User: I have a 91-residue minibinder aimed at a Plectin/eS10 N-terminal domain-containing protein from Heterotrichida. How does it sit?

Target: MVLISKEERQKIYSYLLKEGTLVVKKDVGLEKHQDIPVPNLKVMMVCKSLKSKGHLVEKFNWQWYYFHLSEEGIRAMCEYLGLPTNIRPDYYKAPAVKRPVTDEDRPRRGFGRGRGRAKEE

Starting binder: GPEDESERILRRYAGKVRRAFARYRGDFPRLVAALKRILREAKEELGIDSLTDEDIDDPLDIPAEASSNPKVVAKFASVTIIAMVEEHRRQ

Predicted structure:
């Protein structure tokens, strides 16, 4: 049985909550994961378990796993880490170049007339 | 040999990814589009017939709500190139 310590699991979950995604090579002999100071096998095992629970979405190509958190996964990471459940990964919101939020929206600059929208008026 | 060629191909496409990241890191849609072109060029050059263009694109089509981090998509592209080279070596 492979034991995964609380500290190791916290490192994996903290990385996932911060980044929202994780790549893992399917290589049980690889000593460490490239981004998380945890043995690669343990990262694989945790991620496969999280995928089975619906907390990660998995894409597998050519011996590499590409994971991203689901909405439920974000909540689960927050709960495990003892953090507010409204925390989201970096860049989880709209892309910076997609378009501005307008609601009450604030212009990108202080001088933009702000507006917005019907609601502000 | 095949491994020398594979190493040259890997190095060349890794360079293309780094340049695309440097050029387009402030323009996420353009970065993703450039990375997809790079991956399709690598797939064609390496002769990877077992996967479609959509399969190549899929790792980069992370929902914007889940991630729009330019470092993440560049890393996914680099990992996909490594995986394609490894698949080429097995053939």
């Amino acid at each position: 049985m492979v034991l995964i310590s609380k500290e190791e699991r916290q490192k994996i979950y903290s990385y996932l909550l911060k980044e929202g995604t994780l790549v893992v090579k399917k290589d049980v002999g690889l000593e460490k994961h490239q981004d998380i100071p945890v043995p690669n096998l343990k990262v694989m095992m945790v991620c496969k378990s999280l995928k089975s629970k619906g907390h990660l979405v998995e894409k597998f190509n050519w011996q590499w796993y590409y994971f991203h958190l689901s909405e439920e996964g974000i909540r689960a990471m927050c709960e495990y880490l003892g953090l507010p459940t409204n925390i989201r990964p970096d860049y989880y919101k709209a892309p910076a170049v997609k378009r501005p939020v307008t609601d009450e929206d604030r212009p990108r600059r202080g001088f933009g007339r702000g507006r917005g929208r019907a609601k502000e008026e | 040999g095949p491994e020398d060629e594979s190493e040259r191909i890997l190095r060349r496409y890794a360079g293309k990814v780094r340049r695309a990241f440097a050029r387009y890191r402030g323009d996420f849609p353009r970065l993703v589009a450039a990375l997809k072109r790079i991956l399709r060029e690598a797939k064609e050059e390496l002769g990877i017939d077992s996967l479609t263009d959509e399969d190549i694109d899929d790792p980069l089509d992370i929902p914007a709500e889940a991630s729009s981090n330019p470092k993440v998509v560049a890393k996914f592209a680099s990992v996909t190139i490594i995986a394609m080279v490894e698949e080429h070596r097995r053939q």

Model: The structures and effects here are model predictions, not measurements, and real binding may differ. Binder helix 4 lays V72, F76 and V79 across a strand surface formed by target T21, V23, W64 and Y66. Binder I48, L51 and E87 gather around target W62, while the loop before helix 4 reaches target H68 and Y91. Salt bridges join binder D58, K75 and E86 to target K59, D35 and K25, respectively. This design is the first baseline.

User: What happens with F76->M and T80->F in the binder?

Model: The candidate is predicted to bind worse. In helix 4, F76 rests on target T21, V23 and Y66, and T80 hydrogen-bonds to that tyrosine. The edits remove an aromatic ring and a hydroxyl, and no reliable pose emerges. Either could be responsible.

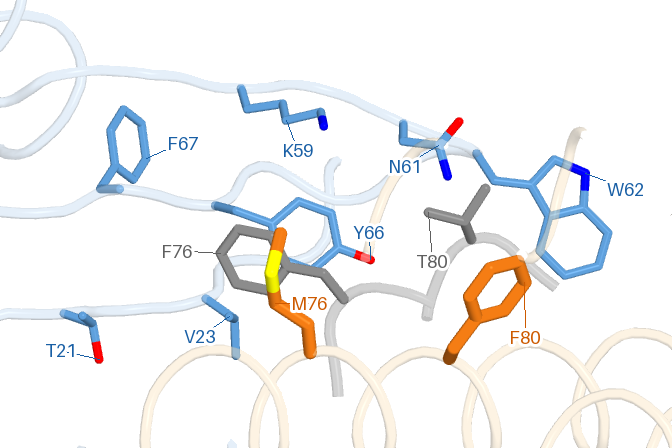
F76->M and T80->F near target T21, V23 and Y66, with old side chains gray, new ones orange and target residues blue. Dashes in these pictures mark polar contacts in a single prediction; the description keeps to bonds found in a majority of the models.

User: And D55->E with P59->E, in helix 3?

Model: That pair comes out far behind in the prediction, with its placement uncertain. In the baseline, D55 grazes target N61 and P59 lies against target Y66. Replacing a rigid, nonpolar ring with a flexible acid may spoil that fit, though the longer acid at 55 could also hurt.

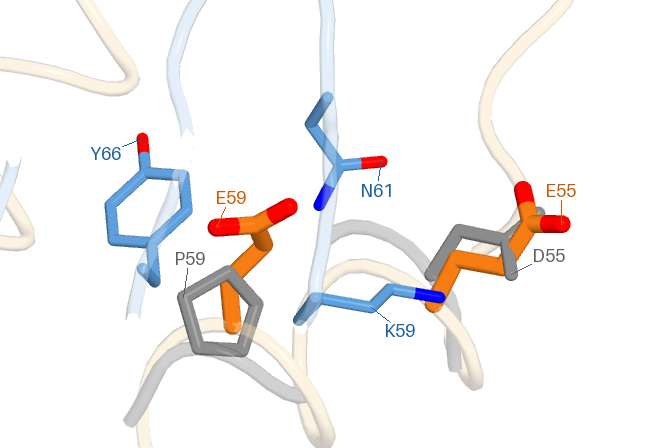
P59->E and D55->E overlaid on the baseline pose, near target K59, N61 and Y66.

User: What about P63->V alone?

Model: It is a far poorer predicted binder. This loop proline only brushes target H68, and the valine version has no dependable pose. So faint a contact hardly explains the drop; proline may instead hold the loop in shape.

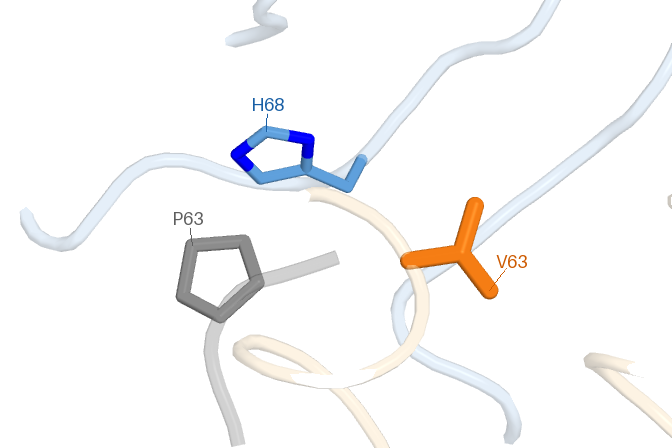
P63->V overlaid on the baseline pose, beside target H68.

User: How do D58->K and K75->Y fare?

Model: Together they are predicted to bind much worse. Binder D58 pairs with target K59, while K75 pairs with target D35 and leans on V23. The edits put like charges together at one site and remove the charge at the other, which may be why the model cannot place the candidate convincingly.

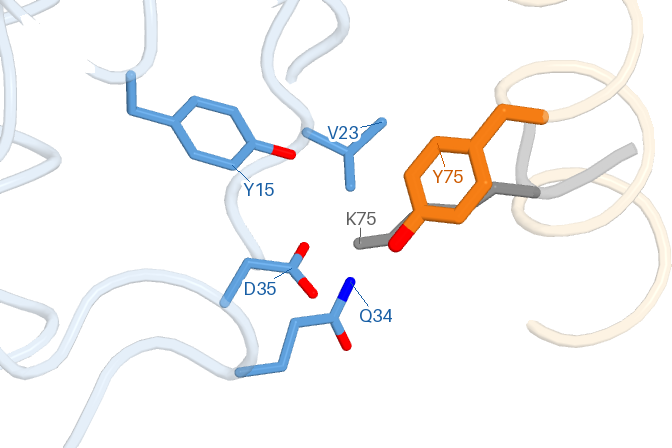
K75->Y overlaid on the baseline pose, near target Y15, V23 and D35.

User: What does L51->M do?

Model: It comes out far ahead in the prediction and becomes the baseline. Like leucine, this loop methionine nestles against target W62, but the binder shifts. Its D55 now packs against and hydrogen-bonds to W62, and its P59 meets target N61. The unbranched, flexible side chain plausibly lets the binder settle better around the tryptophan.

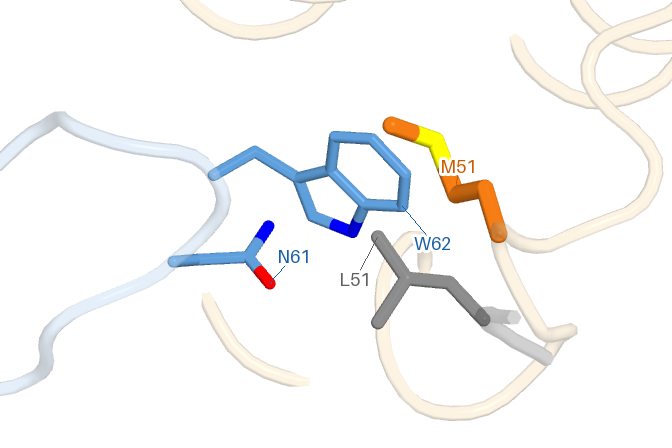
L51->M beside target N61 and W62.

User: On that baseline, what about D58->H and E87->D?

Model: The prediction puts this candidate far behind. D58 lies against target K59 and shares a backbone hydrogen bond with it, whereas histidine only skims K59 and N61. The shorter acid at 87 still reaches target W62, but the binder moves and its D55 loses that tryptophan. Position 58 looks the likelier cause, though neither edit is isolated.

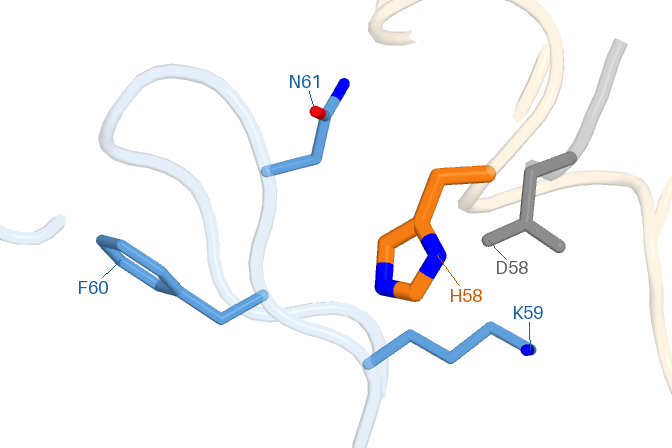
D58->H beside target K59, F60 and N61.

User: Suppose the edits are D55->R and A66->L.

Model: The result is a poorer predicted binder. Arginine keeps the backbone hydrogen bond to target N61 and adds another bond there, but gives up aspartate's hold on W62. In the loop, leucine contacts target H68 and Y91 where alanine contacts Y91 and Y92. The shifted helix 4 gains contacts with target W62 and W64, apparently too little to compensate.

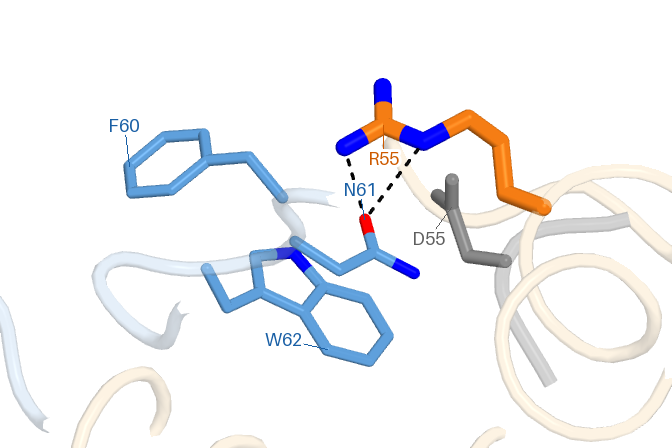
D55->R beside target F60, N61 and W62.

User: And D27->L with F76->L?

Model: This one is predicted to bind far worse, and its pose is unresolved. Binder D27 sits in a loop with no consistent target contact, whereas F76 covers target T21, V23 and Y66. Losing the ring is the more direct explanation, but an effect of D27->L on the fold remains possible.

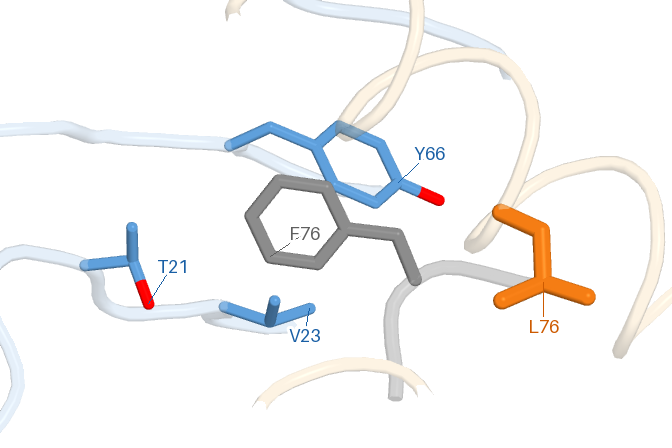
F76->L near target T21, V23 and Y66.

User: What if F76->L is paired with I82->M instead?

Model: It also falls far behind in the prediction. Leucine only grazes the patch that phenylalanine covers, and position 82 trades a faint contact with target W64 for one with Q34. The binder shifts, and its D58 and D61 lose their backbone hydrogen bonds to target K59. Leucine seems too small for this site, although it never appears alone.

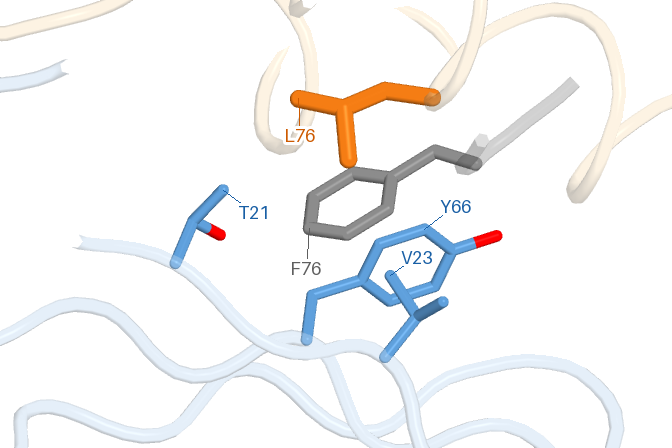
F76->L beside target T21, V23 and Y66.

User: How about P70->D and E87->V?

Model: They make a much poorer predicted binder, with no trustworthy placement. At opposite ends of helix 4, P70 rests on target P95 and E87 on target W62. Aspartate brings charge to a nonpolar contact, and valine has less reach than glutamate; either might matter.

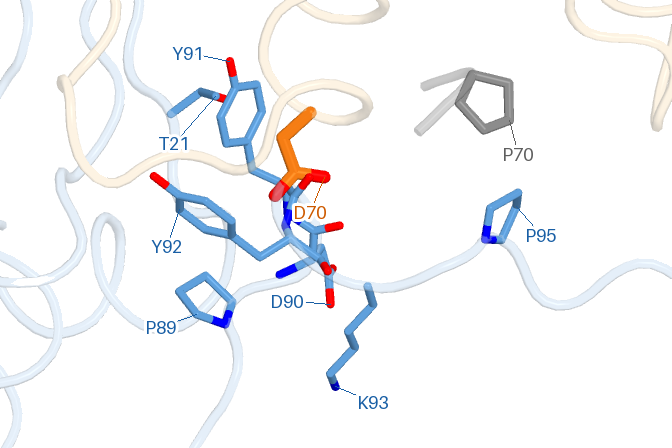
P70->D overlaid on the baseline pose, near target Y91, K93 and P95.

User: What comes of S67->W and V79->L?

Model: The candidate is predicted to bind much worse and finds no clear pose. The small loop residue S67 tucks against target Y91, Y92 and K93, hydrogen-bonding to the backbone of Y91 and K93. V79 fits among target V23, W64 and Y66. Both replacements are larger, so crowding is plausible at either site.

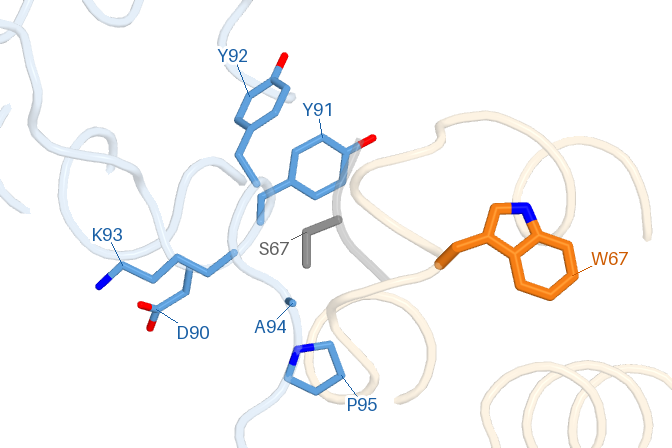
S67->W overlaid on the baseline pose, near target Y91, Y92 and K93.

User: And D55->I with E87->D?

Model: These come out behind in the prediction. Isoleucine retains the backbone bond to target N61 and packs there, but cannot replace aspartate's hydrogen bond to W62. Binder S50 also leaves W62, while D87 stays against it. Weaker engagement of that tryptophan may explain the result.

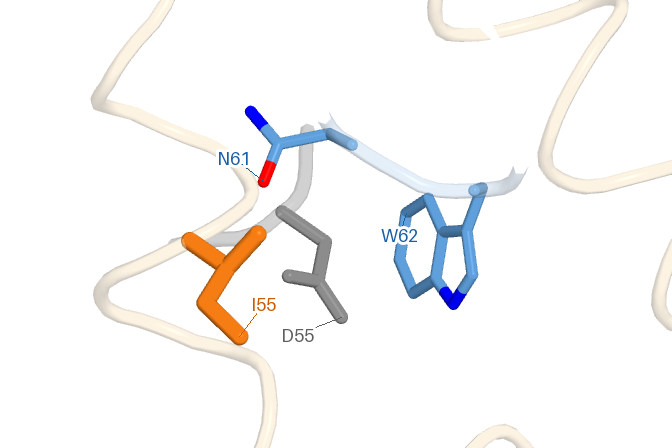
D55->I beside target N61 and W62.

User: What does V79->T do by itself?

Model: It gives a poorer predicted binder. Threonine still contacts target V23, W64 and Y66, though the pose moves and binder I62 loses target Y91. Threonine has nearly valine's shape, so the cost probably comes from putting a hydroxyl in a hydrophobic patch.

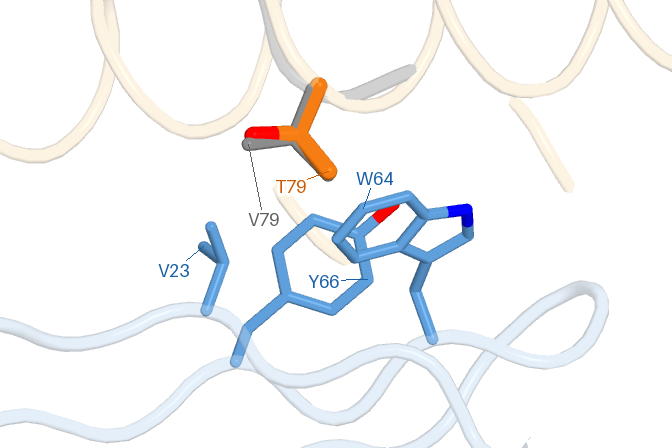
V79->T near target V23, W64 and Y66, with the old binder overlaid on the new pose.

User: How do D58->E and E86->W turn out?

Model: Far behind in the prediction, without a credible pose. Glutamate keeps the charge at 58 but lengthens a side chain fitted against target K59. Tryptophan at 86 cannot form the baseline's salt bridge to target K25. Their effects cannot be separated.

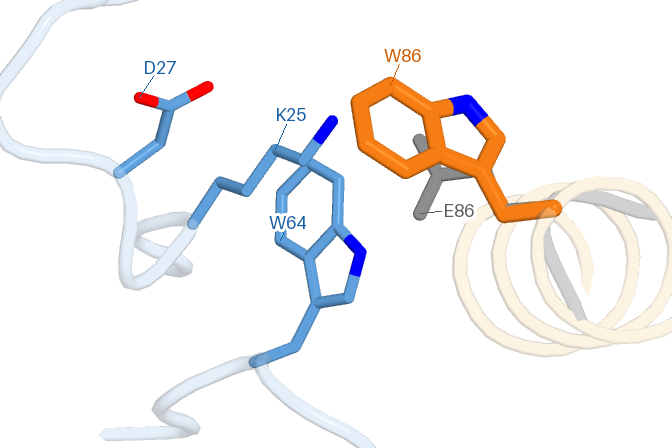
E86->W overlaid on the baseline pose, near target K25, D27 and W64.

User: What about K71->R and T80->Q, in helix 4?

Model: This candidate is predicted to bind better, so both edits enter the baseline. Arginine brushes target Y91, where lysine has no lasting contact. Glutamine gives up threonine's hydrogen bond to target Y66, lightly touching it and N61. As the pose shifts, binder A64 forms a backbone bond with target K93, E65 meets target P95, and A66 moves from target Y91 to H68. The gain may lie in this reseated loop, but neither edit can be credited alone.

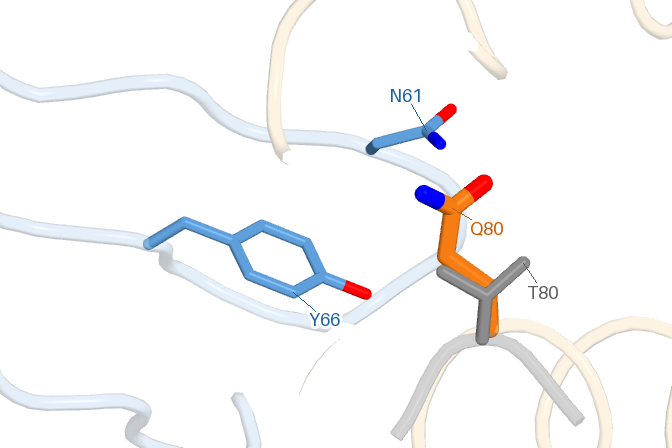
T80->Q beside target N61 and Y66.

User: From there, what does D55->E do alone?

Model: It is a far poorer predicted binder. Both acids make the backbone hydrogen bond to target N61, yet the binder shifts. Its D58 gains a salt bridge to target K59, while A64 loses its bond to target K93, and S68 and P70 lose contacts with target Y91. The extra length may disturb how the distant loop sits.

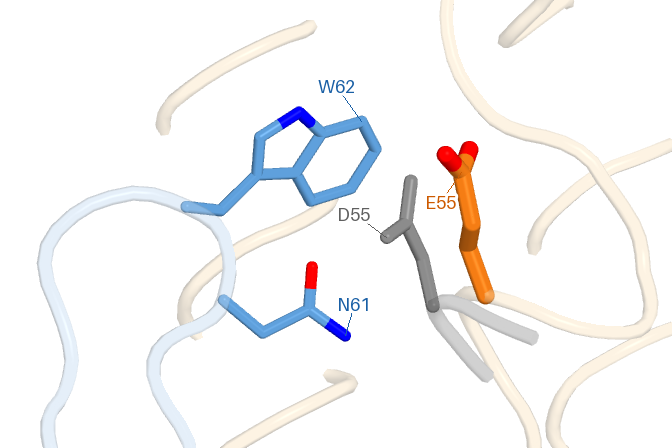
D55->E beside target N61 and W62.

User: And A66->Y with S78->N?

Model: The pair comes out ahead in the prediction and is carried forward. Alanine packs only against target H68; the binder's new tyrosine also reaches L69 and Y92 and hydrogen-bonds to the L69 backbone. Binder D58 gains its salt bridge to target K59, though some loop contacts with target Y91, K93 and P95 disappear. Neither residue at 78 steadily touches the target, so tyrosine is the likelier, unproven, contributor.

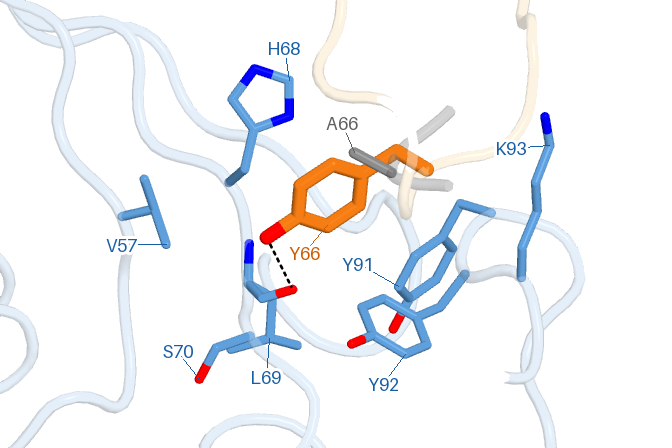
A66->Y near target H68, L69 and Y92, with the old binder overlaid on the new pose.

User: What happens with P63->L and E65->K?

Model: They are predicted to bind far worse. Leucine packs against target T21 and Y66, where proline only skims K59 and H68. Lysine loses glutamate's packing on target Y92 and its backbone bond with K93. Neighboring binder residues pick up bonds to K93, but D55 loses its bond to target W62 and D58 loosens from target K59. As with valine at 63, losing proline may reshape the loop, though the charge reversal could contribute.

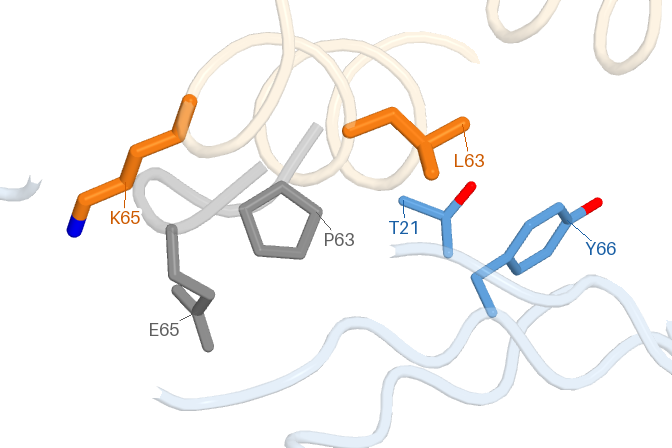
P63->L and E65->K with target T21 and Y66, the old binder overlaid on the new pose.

User: Which design is best overall, and what does this target want?

Model: The best carries L51->M, A66->Y, K71->R, S78->N and T80->Q. It is predicted to bind far better than the start, with a confidently modelled interface.

Final binder: GPEDESERILRRYAGKVRRAFARYRGDFPRLVAALKRILREAKEELGIDSMTDEDIDDPLDIPAEYSSNPRVVAKFANVQIIAMVEEHRRQ

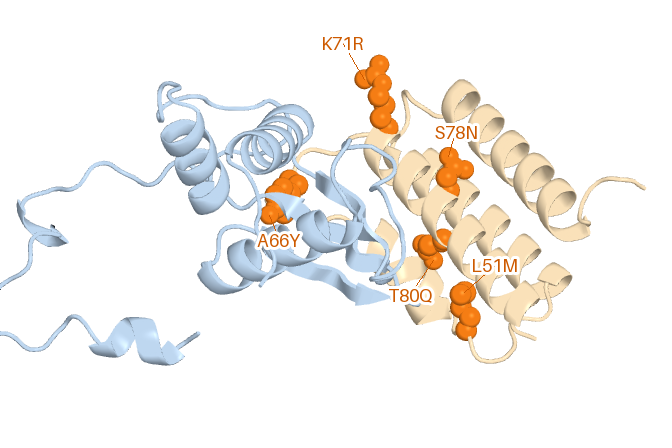
The final complex, with the target pale blue, the binder pale orange and side chains that differ from the start as orange spheres.

The predictions favor a hydrophobic center on target T21, V23, W64 and Y66, apparently best served by aromatic F76 and small, nonpolar V79 on the binder. Around target N61 and W62, they favor methionine at binder position 51, the clearest single gain, and a short aspartate at 55.

In the binder's loop, they favor proline at 63 and, on evidence from paired edits, tyrosine at 66 reaching target H68, L69 and Y92, with a small serine at 67 beside the target backbone. Binder D58, K75 and E86 supply complementary charges for target K59, D35 and K25, although their individual worth is untested.

The edits to avoid, by these predictions, are a hydroxyl at 79, a longer acid at 55 and replacing proline 63. Less certainly, they also disfavor losing the ring at 76, adding bulk at 67 and breaking the salt bridges.